# A nanobody against the ribosomal silencing factor RsfS

A tryptophan on one strand of RsfS offers a broad aromatic surface within reach of two nanobody loops. Around it lay the rest of the site: acidic and hydrophobic strand residues, greasy loops, and a helical stretch bearing a tyrosine and an arginine. This RsfS came from Nitrospirota, and the binder was a 116-residue nanobody. All structures here were computer models, and every effect on binding was predicted by scoring them, with nothing measured.

Target sequence: MSVSESKAKALAVASAILDKKATDVLILHIAKLTSVADYLVIGSGDSERQARAMADHVGDVLTAQGHRPLSTEGASSAKWVVMDFGDVIVHIFQKDIREHYALERLWGDAGQIRLPEERAVKAAPPTRTATRPARTRKRV

Starting nanobody: EVQLVESGGGLVQAGGSLGLSCSASGLNIRYSILGWYRQAPGKQREFVARINHLGLTDYADTVKGRFTISRDNAKNTVYLQMNSLKPEDTAVYYCSSLNTDLEEYWGQGTLVTVSS

Predicted complex (target, then binder):
Amino acid sequence: MSVSESKAKALAVASAILDKKATDVLILHIAKLTSVADYLVIGSGDSERQARAMADHVGDVLTAQGHRPLSTEGASSAKWVVMDFGDVIVHIFQKDIREHYALERLWGDAGQIRLPEERAVKAAPPTRTATRPARTRKRV
Amino acid sequence: EVQLVESGGGLVQAGGSLGLSCSASGLNIRYSILGWYRQAPGKQREFVARINHLGLTDYADTVKGRFTISRDNAKNTVYLQMNSLKPEDTAVYYCSSLNTDLEEYWGQGTLVTVSS
């Protein structure tokens, strides 16, 4: 899989978990640190139900793009779900598990990819720093 | 039944090197976080090193640059290469495994003694 194709897959994963209101979302370019995968996408949910919804949605979105996971681990407890797409690895944590085990220390040396600024309104994104106080619309 | 069995401990002179291994049986370590901890007499068990399924590592400051953790999933084994050993490294070393269901497994430990 090409580097640009793997990056697009990682971005689609991040978008999918954000659709389910994931917090603390990170995309890490890890190809220089390991040969196992090119990208690591990490997100947190507040509950077992939310973590499952995030994992299910990632699966649906990626399958629609022709990408099925090689494996999924931890889905039954949904405390820490690993979805392995080969070149992209997805970690979905309940928030307290991520903190309790200090898992961030395991990837602190990886280069981060900035996430696209979250869309605050449906109509049009801000050009850069412009604010539109008239909008209060909720979007997923 | 699940077992983690450490080996490779022993007596070594300060400045020397020692390699530890930990073989797992009854579980597959592929996606587990694997670690090494140590406990010196009269002290609490302390973190030494850990490695995730991607091969990314984390070390205690006291061992960084001297110790190297590695894993071999085909052999279901995790290793700790210890170089430039100091008397302060004397302890019982335990390997550990944390799977995605948050089940923690521990070995029985192997003694490392570093003489001055």

Residues are numbered sequentially along each chain, without an antibody numbering scheme. Each step mutated the parent sequence, meaning the best design up to that point, and was compared with it.

## CDR3 and CDR2 at the aromatic side chains

Mutating the nanobody's Leu102 to Arg, in CDR3, brought a large predicted loss. Leucine had packed against the target's Lys79, Ile97 and Tyr101, whereas the mutant could not be docked reliably. A positive charge probably suited neither this largely nonpolar patch nor the nearby lysine.

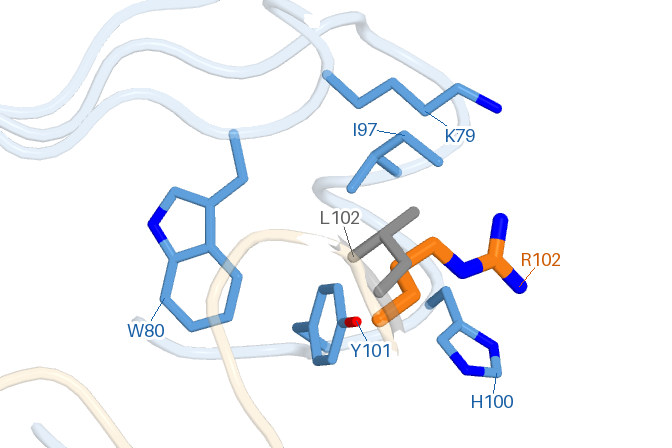
Leu102 to Arg near target Lys79, Ile97 and Tyr101, with the old side chain gray, the new one orange and target residues blue. The close-ups each come from a single predicted structure, whose polar contacts are dashed; the text counts only contacts that most of the models share.

Leu56 to Met, in CDR2, ranked higher and entered the parent sequence. Both side chains touched the target's Trp107, but methionine exchanged Leu33 for Ile30 and Leu40. Its flexible, unbranched chain may have fitted more easily among these hydrophobic residues.

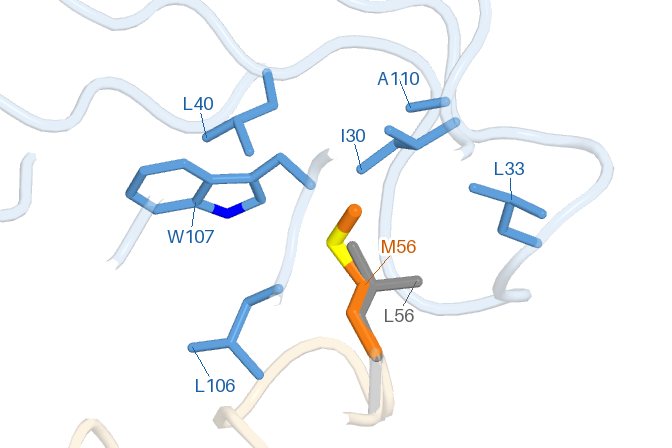
Leu56 to Met among target Ile30, Leu33, Leu40 and Trp107.

With Leu98 to Gly, in CDR3, the design scored far below its parent. Leucine had rested on the target's Tyr101, and without it no dependable binding mode emerged. Glycine likely both uncovered the ring and loosened the loop.

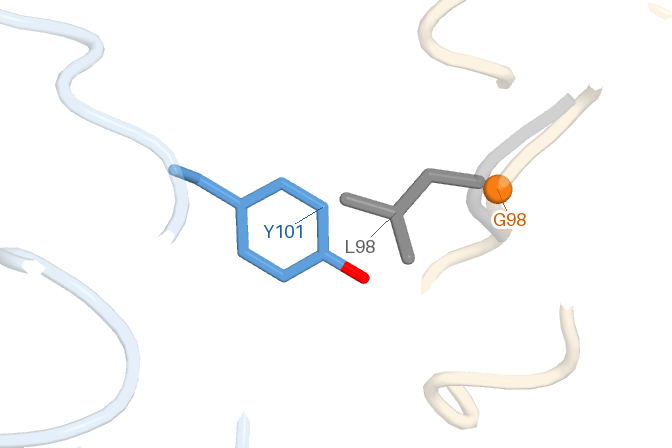
Leu98 to Gly beside target Tyr101.

Leu102 to Ile gave a predicted gain and was kept. Isoleucine retained the target's Lys79, Ile97 and Tyr101 and added Trp80, suggesting that its earlier branch point fitted the patch more closely. Elsewhere, the binder's Glu104 settled against Tyr101, while Met56 left Ile30.

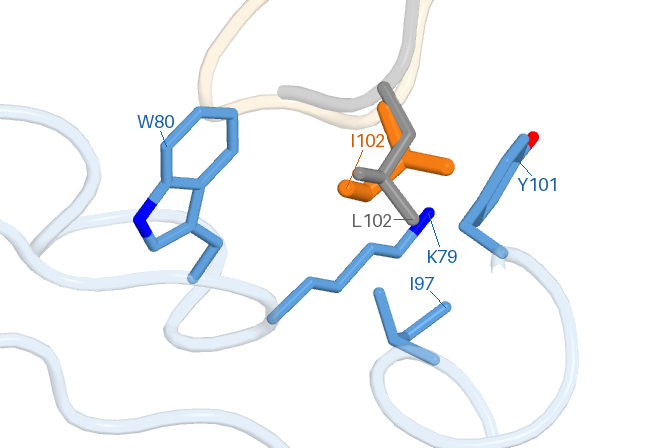
Leu102 to Ile with target Lys79, Trp80, Ile97 and Tyr101.

## The polar side chains of CDR2

The next step combined Arg50 to Ile with Thr57 to Val, both in CDR2, and ranked much lower. Arginine had hydrogen-bonded to the backbone of the target's Tyr101 and Ala102 and packed against Leu106, despite the like charge of Arg105 nearby. Isoleucine only grazed Leu106, position 57 stayed peripheral, and the nanobody shifted. The lost hydrogen bonds were a plausible cause, though neither mutation was tested alone.

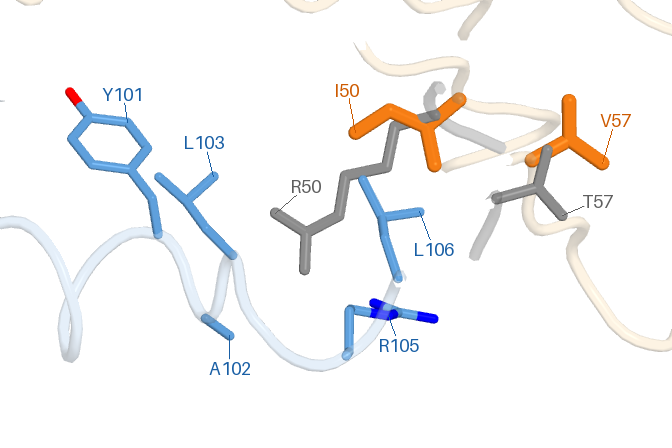
Arg50 to Ile and Thr57 to Val near target Tyr101, Ala102, Arg105 and Leu106.

Asp58 to Gly in CDR2, together with Asn99 to Gly in CDR3, also scored far below the parent. Aspartate had formed a salt bridge with the target's Arg105 and lain against Leu106; glycine made no lasting contact. Position 99 merely brushed Trp80 either way. The binder moved and its Arg50 lost the backbone hydrogen bonds, hinting that the two charged residues worked together.

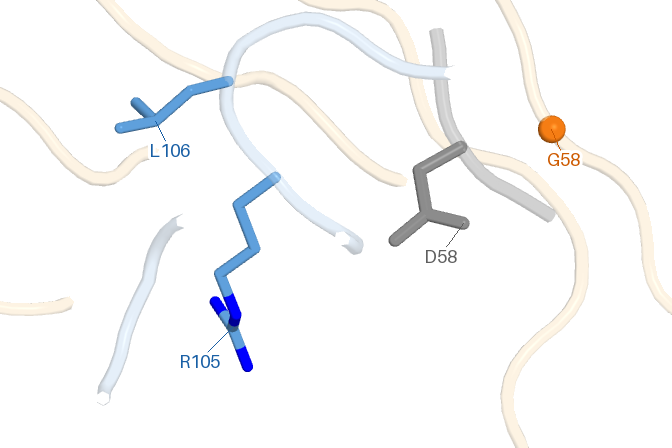
Asp58 to Gly beside target Arg105 and Leu106.

Pairing His53 to Met in CDR2 with Asn99 to Thr produced a large predicted loss. Methionine kept histidine's contact with the target's His91 and added Val82 and Ile89, while position 99 remained marginal. However, the nanobody repositioned and its Asp58 lost the salt bridge to Arg105. Extra local packing may have cost more valuable contacts elsewhere, although blame could not be divided between the mutations.

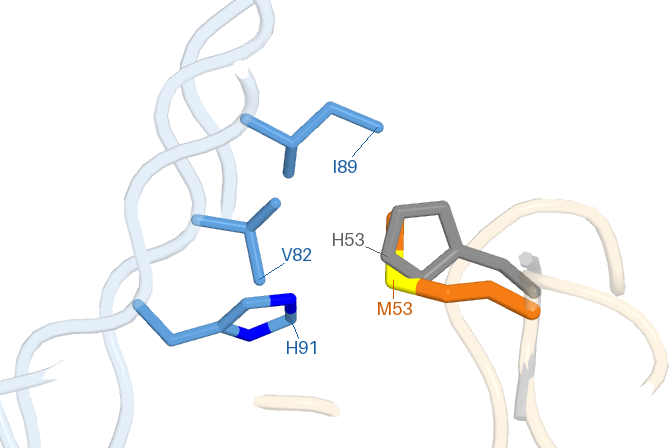
His53 to Met against target Val82, Ile89 and His91.

## The tip of CDR2 and neighboring CDR1

Gly55 to Leu and Thr57 to Met, both in CDR2, together scored above the parent and were carried forward. Glycine had made no persistent contact, whereas leucine packed against the target's Val36; position 57 still only skimmed Arg105 and Leu106. The binding mode adjusted, bringing the binder's Leu54 onto Ile30 and Tyr31 against Asp84. Covering more hydrophobic surface probably helped, but the gain belonged to the pair.

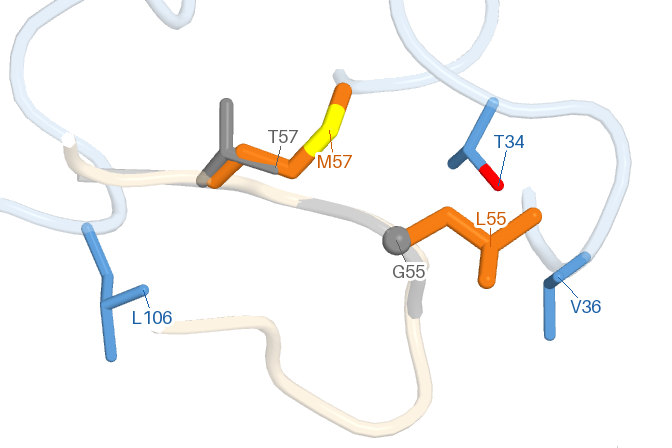
Gly55 to Leu and Thr57 to Met near target Thr34, Val36 and Leu106.

Leu54 to Phe, in CDR2, ranked worse. The ring kept leucine's contacts with the target's Ile30, Val36, Leu40 and Ile89 and reached His91, but the backbone hydrogen bond to Thr34 disappeared. The binder's His53 also left His91, and Leu55 left Val36, suggesting that the bulkier residue crowded its neighbors.

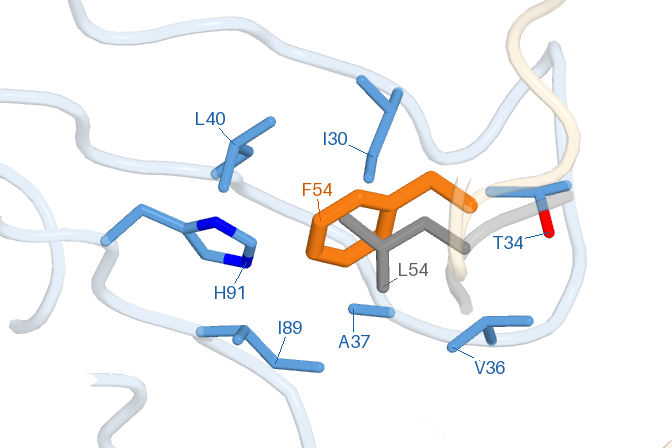
Leu54 to Phe among target Ile30, Thr34, Val36, Leu40, Ile89 and His91.

A large predicted loss followed Ile33 to Ser, in CDR1. Isoleucine had spanned the target's Trp80 and Leu106, and serine held neither. The binder's Glu104 also let go of Tyr101. A small polar side chain probably left a gap between two hydrophobic surfaces.

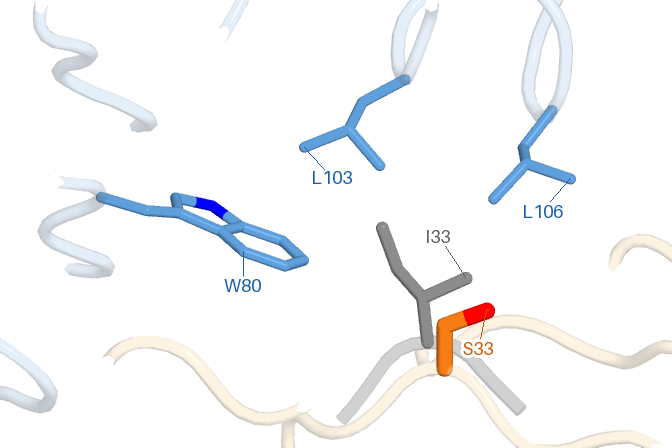
Ile33 to Ser near target Trp80, Leu103 and Leu106.

Leu55 to Ile with Tyr59 to His, both in CDR2, left the ranking essentially unchanged, so the parent stayed. Isoleucine touched the target's Thr34 and Val36 only lightly, and position 59 lost its backbone hydrogen bond to Arg105. The contacts did not explain why these losses cost so little.

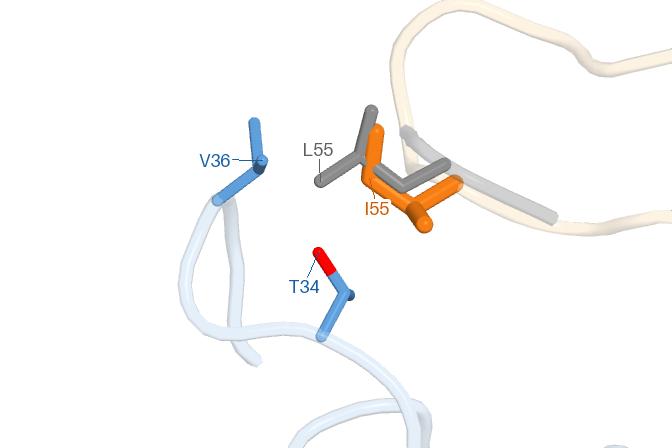
Leu55 to Ile beside target Thr34 and Val36.

## Along the helical face

Met57 to Thr plus Asp58 to Tyr ranked far lower. Tyrosine gave up the salt bridge to the target's Arg105 and lay against Asp109, which threonine also brushed. The nanobody shifted, and its Arg50 lost both the backbone hydrogen bonds and Leu106. This resembled the earlier step that removed Asp58.

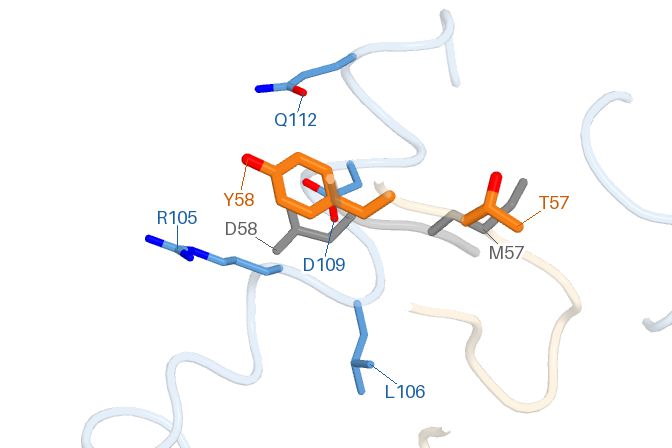
Met57 to Thr and Asp58 to Tyr near target Arg105, Leu106 and Asp109.

Met57 to Tyr scored about level with the parent and was not adopted. Both residues made only glancing contact with the target's Arg105 and Leu106, consistent with a position at the rim that had room for different side chains.

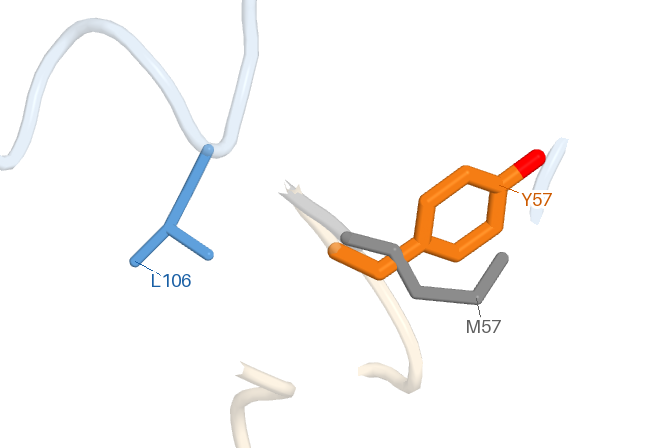
Met57 to Tyr near target Leu106, with the old binder laid onto the new pose.

Asp58 to Ile, on its own, ranked far worse. Isoleucine still packed against the target's Leu106 but could not pair with Arg105. Once more the binder moved and its Arg50 lost the backbone hydrogen bonds. With glycine and tyrosine giving the same pattern, the carboxylate appeared to hold CDR2 in place, perhaps partly by offsetting the repulsion between the two arginines.

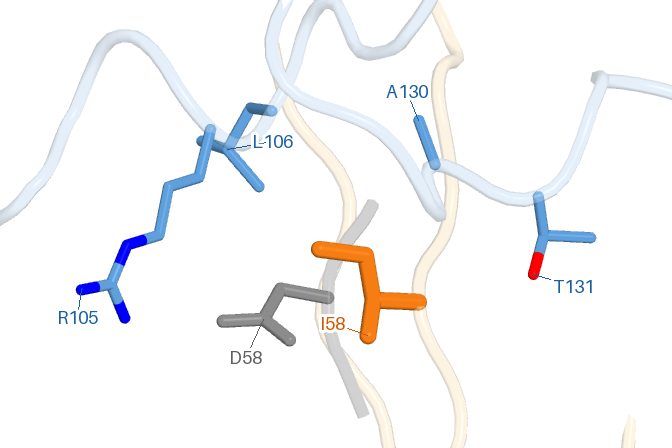
Asp58 to Ile beside target Arg105 and Leu106.

Met56 to Glu in CDR2, combined with Ile102 to Phe in CDR3, scored far below the parent. No trustworthy complex was obtained, so only the old contacts offered clues. Glutamate put a charge where methionine had met the target's Leu40 and Trp107, and phenylalanine may have been too large for the patch beside Trp80 and Tyr101. Either could have been responsible.

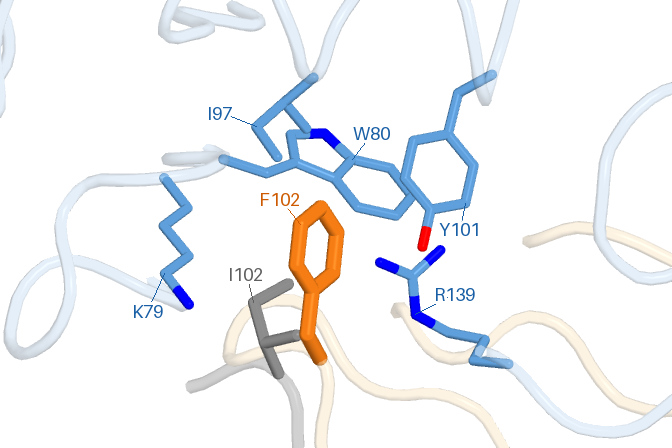
Ile102 to Phe near target Lys79, Trp80, Ile97 and Tyr101.

## The whole interface

The best design carried Gly55 to Leu, Leu56 to Met, Thr57 to Met and Leu102 to Ile. It ranked far above the starting nanobody, with a confidently predicted interface.

Final nanobody: EVQLVESGGGLVQAGGSLGLSCSASGLNIRYSILGWYRQAPGKQREFVARINHLLMMDYADTVKGRFTISRDNAKNTVYLQMNSLKPEDTAVYYCSSLNTDIEEYWGQGTLVTVSS

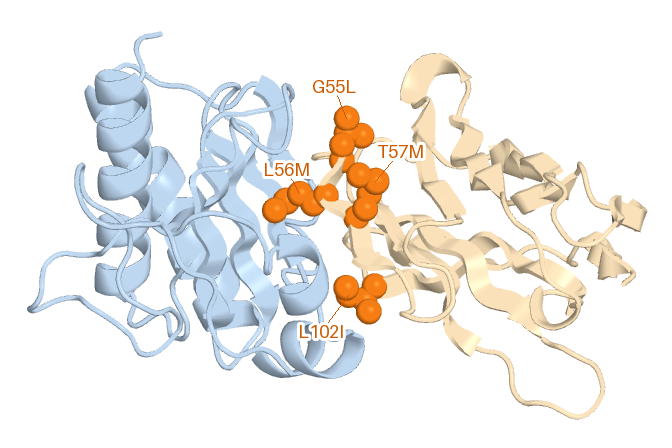
The final complex, with the target pale blue, the nanobody pale orange and the mutated side chains as orange spheres.

For RsfS, the predictions favored well-fitted, nonaromatic hydrophobic side chains: the binder's Ile33 between the target's Trp80 and Leu106, Leu98 on Tyr101, and Ile102 beside Trp80 and Tyr101. In CDR2, they favored Leu54 on the patch around Val36 and Leu40, and flexible Met56 against Trp107. Positions 55 and 57 appeared more permissive.

The favored polar anchor was the binder's Asp58 paired with the target's Arg105, apparently supporting Arg50 in its hydrogen bonds to the target backbone. The binder's Arg30 and Tyr31 also engaged the target's Asp84, but were never varied. The predictions argued against removing the acid at 58, shrinking 33 or 98, putting charge into the hydrophobic patches, or adding bulk that displaced neighboring contacts.